The starting design, a 93-residue minibinder, lay against the C-terminal cupin domain of a Pseudomonas quercetin 2,3-dioxygenase, with its first strand paired to a target strand and its third helix across a neighboring sheet face.

Target sequence: MIDSGCDRAGQWAVLASGMPGDERALPIRADARVLGATLKAGQSLSTVCAMARHAYLVPTLGAVRVNGERVDAGSGVAMTDEALLVVEAIDDTEVVMVEVF

Starting design: QRTLHVDPFSDKNIIKAVKEIYGLDSEEEADKKLDKILENRIKEAKEKGYGNLDYKKLKIEIKALILAYWGKAKKEGVSPDEAKELIKAKINQ

Structure prediction before any mutation:
């Protein structure tokens, strides 16, 4: 119950990680990072996924655009070797993203 | 090569991912394994004192992790050790 909700407001928060340097996140054994963000409609976030070869992103409600592709709740987006990820909230949403190394 | 594609975030897709990641013979076996993965992760969360956790959200996070690994499995394969770590995804000290 660490301050995950506050850490996700308008920015990516690392919720769980098996990667070095993420000591504030919950530790897991996998070479992976679980991230969350709470976005208001119209907000955008970007991140560089240079180290992660594979990722999956899912909006838990509403809809987003991911690198221009619309993703509604009930769907998610699988990514491989995407160097830049741009997420734009179409609706108020909370997104989950996982990076696998 | 770079790929990005939208898929249903559905139990059917997650079961397919588990079947492929673990090399299982049937979707029935994969469904049972998915249930076990989810149960184990929720049990760990309870043991760590996270009693106010939104388990629906925790399940979404675990399912997304499985689907991210499915992307890796399709392109590179997932070793038995990596597959075991997905099951054990325990919080280390």
């Amino acid at each position: 119950m660490i301050d995950s909700g506050c850490d996700r407001a308008g920015q990516w928060a690392v919720l769980a990680s098996g990667m070095p340097g993420d000591e504030r996140a919950l530790p897991i054994r996998a070479d992976a990072r679980v991230l969350g963000a709470t976005l208001k409609a119209g907000q955008s976030l970007s991140t560089v996924c240079a180290m992660a070869r594979h990722a999956y992103l899912v909006p838990t409600l509403g809809a987003v655009r991911v690198n221009g592709e619309r993703v509604d709740a009930g769907s998610g987006v699988a990514m491989t070797d995407e160097a830049l990820l741009v997420v734009e909230a179409i609706d108020d949403t909370e997104v989950v993203m996982v990076e696998v190394f | 090569q770079r790929t990005l594609h939208v898929d249903p975030f559905s139990d059917k897709n997650i079961i397919k991912a588990v079947k492929e990641i673990y090399g299982l013979d049937s979707e029935e076996e994969a469904d049972k394994k998915l249930d076990k993965i989810l149960e184990n992760r929720i049990k760990e969360a309870k043991e760590k004192g996270y009693g106010n956790l939104d388990y629906k959200k925790l399940k979404i996070e675990i399912k997304a992790l499985i689907l991210a690994y499915w992307g890796k499995a399709k392109k590179e394969g997932v070793s038995p050790d990596e597959a075991k770590e997905l099951i054990k995804a325990k919080i280390n000290q």

Every structure and binding outcome here was computed, and nothing was measured. Binder T3, H5, D7 and F9 made backbone hydrogen bonds to target T80, A78, G76 and G74, respectively. The third helix covered target V34, Y56, V96, V98 and V100. Each candidate was made from the current lead and compared with it.

The first candidate combined A68T and N92Y. A68 had rested on target V98 and V100, and N92 on target R29. It underperformed in silico. T68 additionally reached target H54 and A55, while Y92 found no steady partner. A branched, polar residue may have fitted alanine's space poorly, or the R29 contact may have mattered.

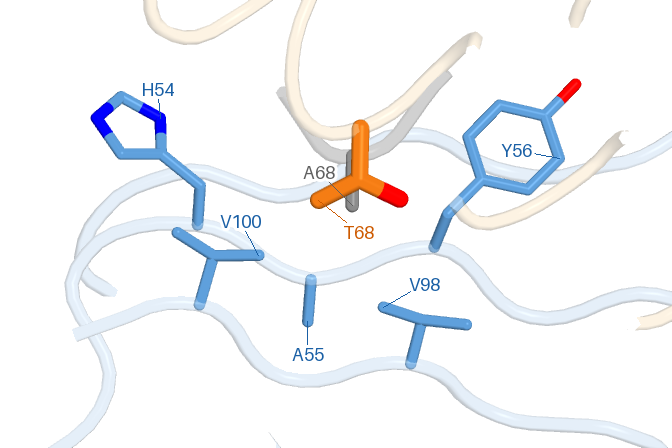
A68T beside target H54, A55, Y56, V98 and V100, with the old side chain gray, the new one orange and target residues blue. Here and below, any dashes link polar atoms that lie close in one sampled model; the description keeps to bonds found in a majority of the models.

Next came L67I and K72E. L67 had touched target Y56, while K72 lay along target H54 and V100 and hydrogen-bonded to the F101 backbone. The predicted effect was strongly negative. I67 kept its contact. E72 formed a salt bridge with target R53 but left H54 and F101, plausibly a poor trade.

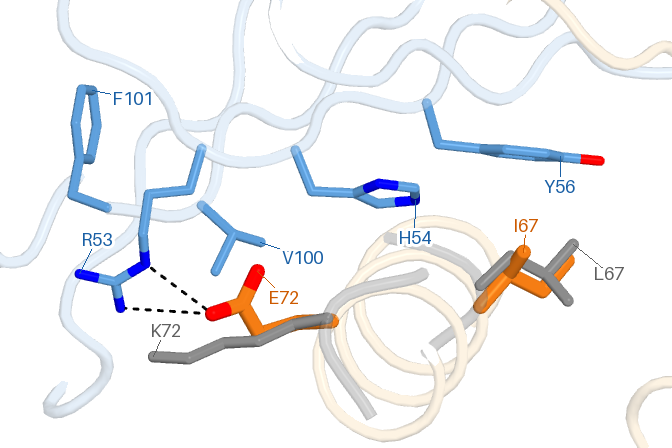
K72E and L67I with target R53, H54, Y56, V100 and F101.

F9L and E76D replaced a ring nestled against target Y56, V58 and S75, and a glutamate bonded to target R53 and H54. The pair was predicted to weaken binding. L9 lost Y56 and D76 had no stable partner, suggesting that the smaller side chains fell short.

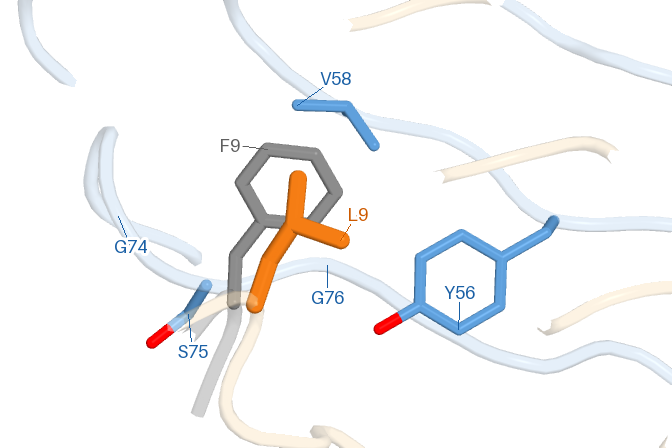
F9L with target Y56, V58 and G74 to G76.

R2L and K75E changed residues that had grazed target T80 and leaned on target H54, respectively. This candidate underperformed badly in silico. It could not be placed confidently on the target, leaving the cause unclear.

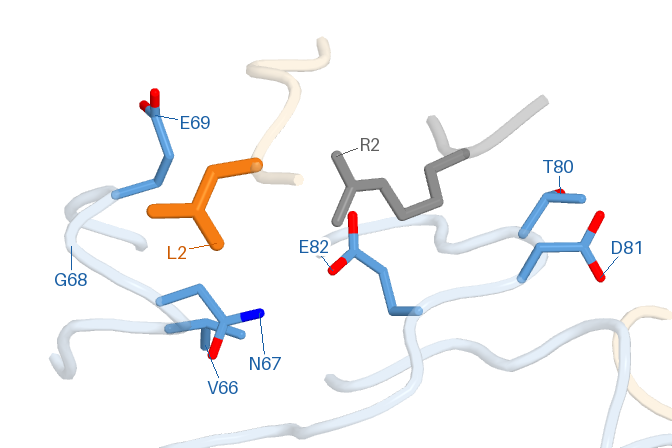
R2L, overlaid on the lead's pose, near target V66 to E69 and T80 to E82.

L4E, L65I and A68K were tried together. L4 had sat among target V66, N67, E69, V77 and M79, and both helix residues had touched target V98. Predicted binding weakened sharply. No reliable pose emerged, perhaps because two charges had entered largely nonpolar sites.

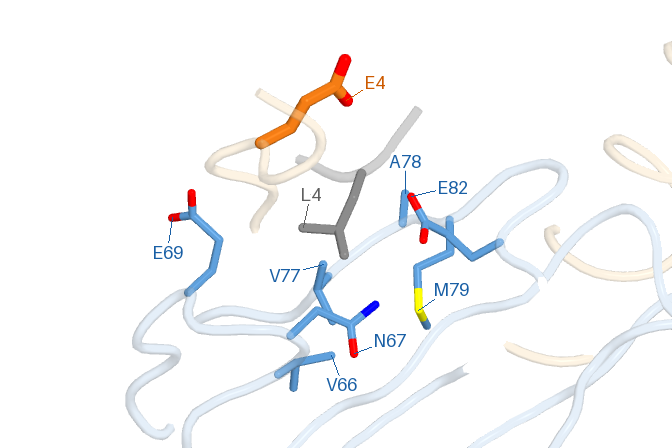
L4E, overlaid on the lead's pose, among target V66, N67, E69, V77, M79 and E82.

Another candidate carried A64L, A68V and N92S. A64 had only skimmed target Y56, V58, V96 and V98, A68 met target V98 and V100, and N92 met target R29. The predicted effect was large and negative. L64 filled in against the sheet, V68 shifted toward target H54 and Y56, and S92 hydrogen-bonded to R29. Binder F9 lost Y56, however, so the added bulk may have disturbed a close fit.

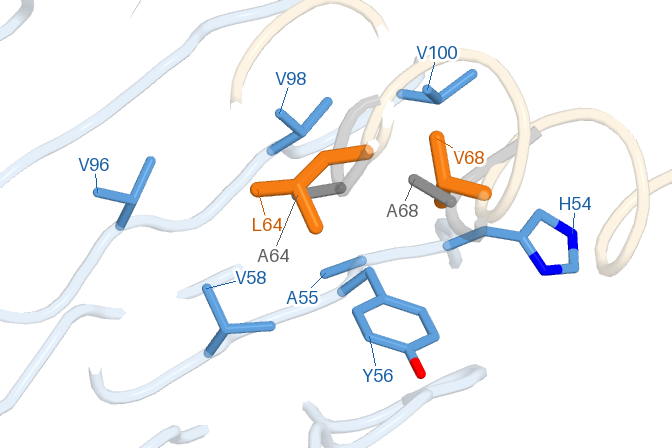
A68V and A64L over target H54, Y56, V58, V96, V98 and V100.

D7R, I60V and L65I altered residues contacting target G76, T60 and V98, respectively. The candidate underperformed in silico. R7 kept the backbone bond and I65 added target V34, but V60 hardly reached T60 and binder V6 left target V77. Looser packing was one possible cause.

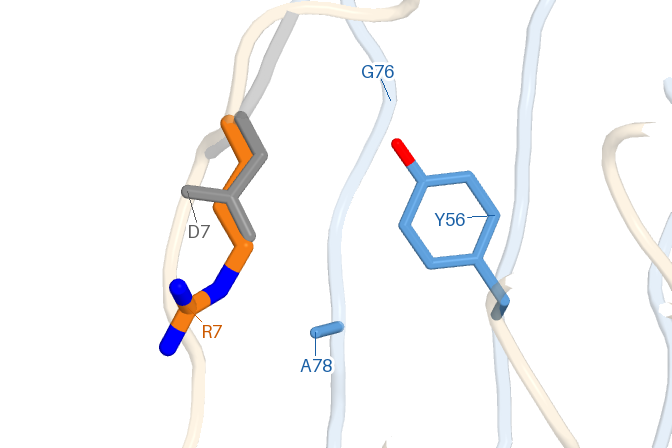
D7R beside target Y56, G76 and A78.

F9M with E76D revisited the ring on target Y56, V58 and S75 and the glutamate at target R53 and H54. Binding was predicted to weaken greatly. M9 kept the packing partners but lost the backbone bond to target G74, and D76 again went unpartnered. Since both candidates with a nonaromatic residue 9 carried E76D, the two positions' effects could not be separated.

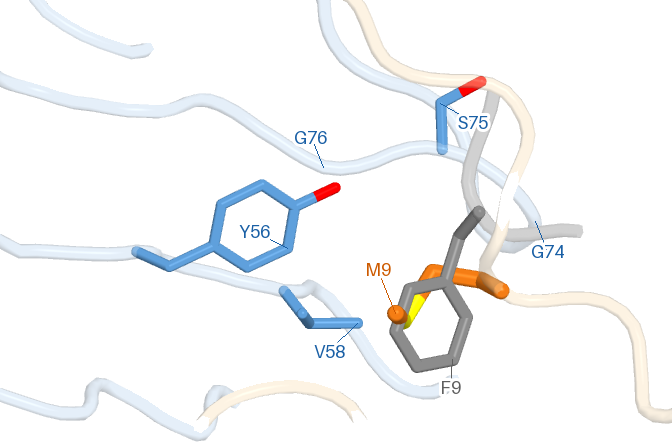
F9M with target Y56, V58 and G74 to G76.

K72M and K90I replaced the lysine spanning target H54, V100 and F101 and another that brushed target R29. The predicted effect was negative. I90 gained target I28 and A30, while M72 kept its packing but could not bond to F101. Lysine's charged tip may have been valuable there, at the target's chain end.

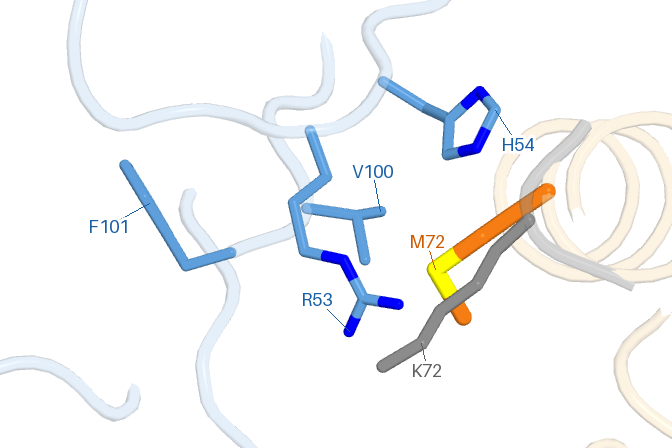
K72M with target R53, H54, V100 and F101.

In T3V and R41Y, the original residues had paired with the target T80 backbone and lightly touched target I28. This candidate underperformed by a wide margin in silico. Its placement was uncertain, and the earlier contacts offered no explanation, since valine can make the same backbone bond.

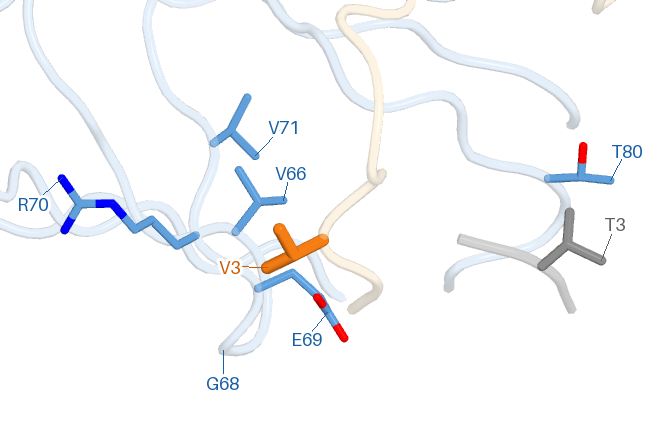
T3V, overlaid on the lead's pose, near target V66, E69, V71 and T80.

L4V, E61M and A64D followed. L4 had occupied the patch around target V77 and M79, E61 lay on target V34 and V96, and A64 hovered over the sheet. Together they were predicted to weaken binding. V4 lost M79 among other partners, M61 lost V96, and binder F9 left target Y56 and V58. D64 pressed a carboxylate against target V58 and V98, probably an unfavorable setting for a charge.

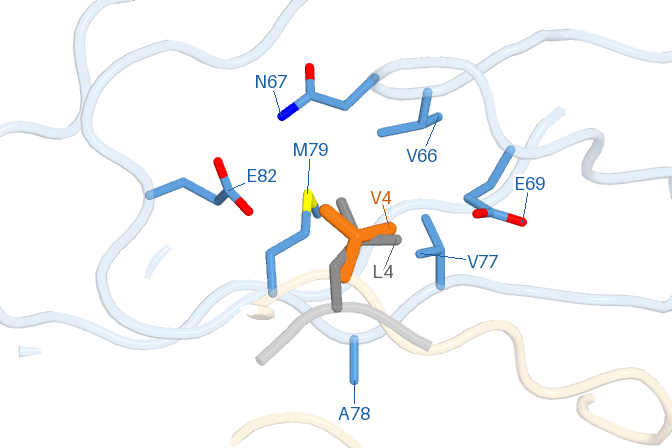
L4V among target V66, N67, E69, V77, M79 and E82.

F9W, E61R and I91R changed the ring beside target Y56, the glutamate on target V34 and V96, and a residue without a steady partner. Predicted binding was essentially unchanged. W9 preserved phenylalanine's contacts, R61 exchanged V96 for target L15, and R91 stayed free. The site apparently accommodated a larger ring.

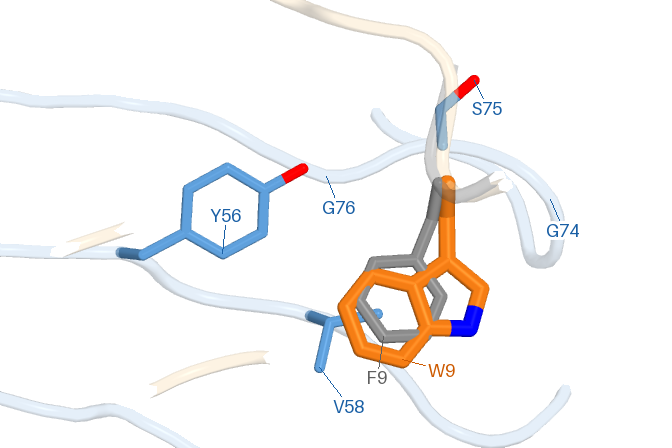
F9W with target Y56, V58 and G74 to G76.

L67Q and E85R replaced residues lying against target Y56 and R29, respectively. The predicted effect was neutral. Q67 still met Y56 and R85 disengaged, suggesting that position 67 tolerated polarity and that the contact from 85 was dispensable.

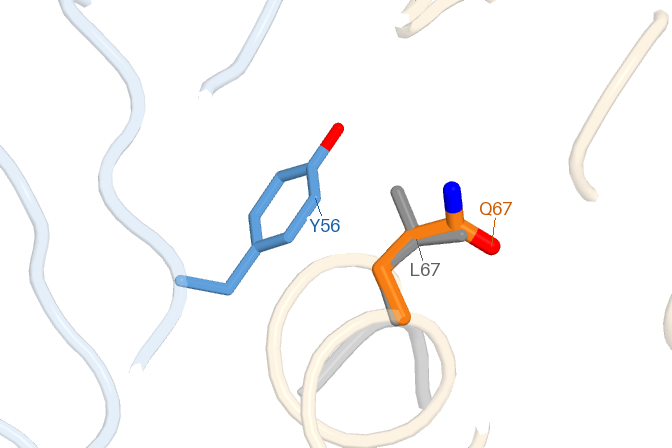
L67Q beside target Y56.

L4Y and K72Y put rings in place of the leucine on target V77 and M79 and the lysine on target H54 and V100. In silico, the candidate fell far behind. No trustworthy pose was found, and either ring might have been too bulky.

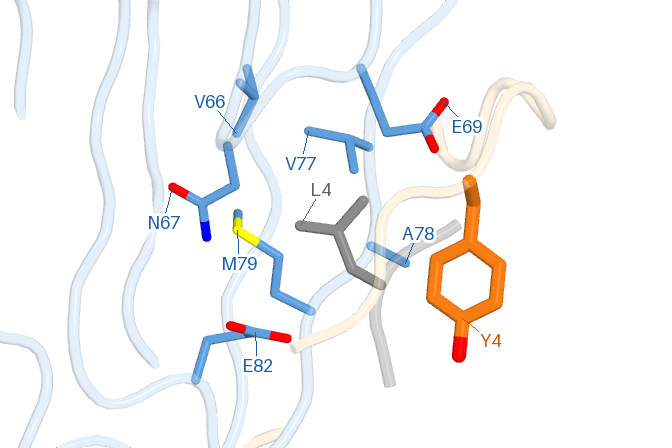
L4Y, overlaid on the lead's pose, among target V66, N67, E69, V77, M79 and E82.

D7L, D11E and K88G came next. D7 had offered only its backbone bond to target G76, D11 had no steady contact, and K88 grazed target R29. The candidate outperformed in silico and became the current lead, carrying all three replacements forward. L7 kept the G76 bond, packed against target Y56 and A78, and added a backbone hydrogen bond to Y56. E11 and G88 gained nothing, so nonpolar cover from L7 was the likeliest reason, though it was never tested alone.

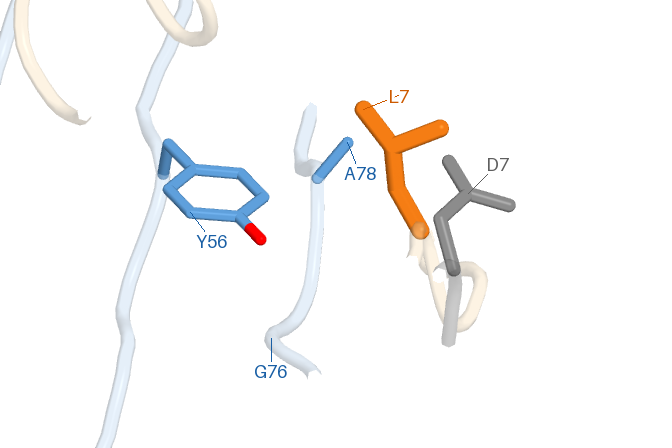
D7L beside target Y56, G76 and A78.

L4I and A89G were made on this lead, where L4 touched target N67, V77, M79 and E82 and A89 skimmed target R29. Predicted binding held level, and neither was kept. I4 lost only E82, and G89 remained peripheral. A nonpolar side chain of leucine's size seemed sufficient at position 4.

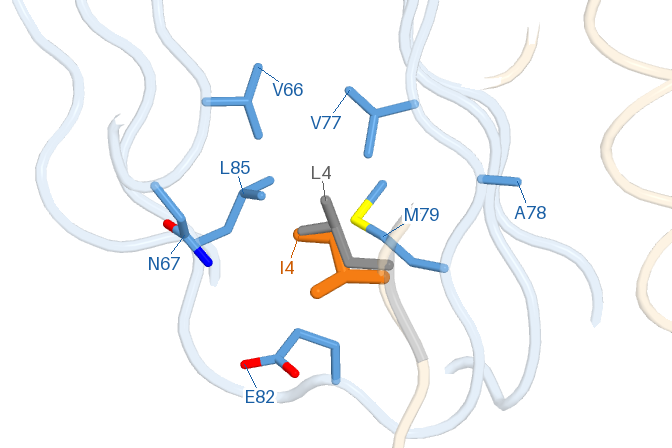
L4I among target V66, N67, V77, M79, E82 and L85.

H5Y, I60K and E61A replaced residues on target A78, T60, and V34 and V96, respectively. The predicted effect was negative. Y5 and K60 retained their partners, but A61 scarcely reached V34 and binder F9 lost target Y56. Thinner coverage of the sheet may have been responsible.

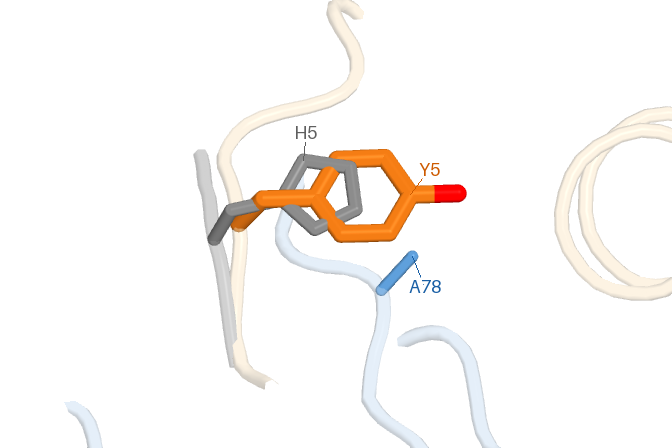
H5Y beside target A78.

A45L and I62H changed two residues with no steady target contact. They were predicted to strengthen binding, and both entered the lead. L45 reached target L26 and P27, while H62 stayed off the interface. Binder R41 gained a hydrogen bond to the P27 backbone and binder L86 met target A30, although binder I60 and E85 lost their contacts. Better coverage of this target loop probably helped, but neither replacement was isolated.

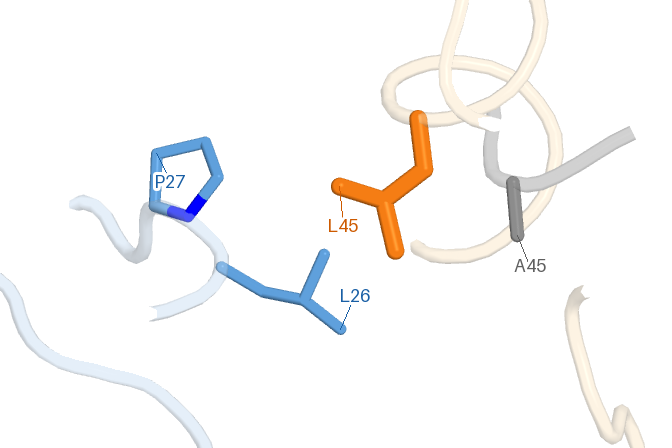
A45L beside target L26 and P27.

That candidate, carrying D7L, D11E, A45L, I62H and K88G, was the best overall. It far outperformed the start in silico, with a confidently predicted interface.

Final design: QRTLHVLPFSEKNIIKAVKEIYGLDSEEEADKKLDKILENRIKELKEKGYGNLDYKKLKIEHKALILAYWGKAKKEGVSPDEAKELIGAKINQ

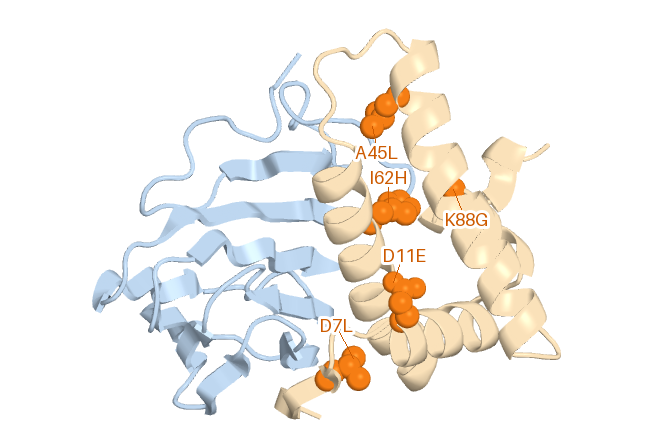
The final complex, with the target pale blue, the binder pale orange and side chains differing from the start as orange spheres.

The predictions favor a binder whose strand pairs with target G74 to T80 and carries leucine or isoleucine at 4, leucine at 7 and an aromatic ring at 9, covering target V77, M79, A78 and Y56. On the third helix they favor alanine at 64 and 68 against the sheet, a long side chain at 61, lysine at 72 reaching target F101, and glutamate at 76 reaching target H54. Leucine at 45 appears to suit target L26 and P27. They disfavor charge or altered size at 4, bulk or charge at 64 and 68, and giving up the polar bonds at 72 and 76. Because every candidate combined replacements, each of these preferences remains an inference.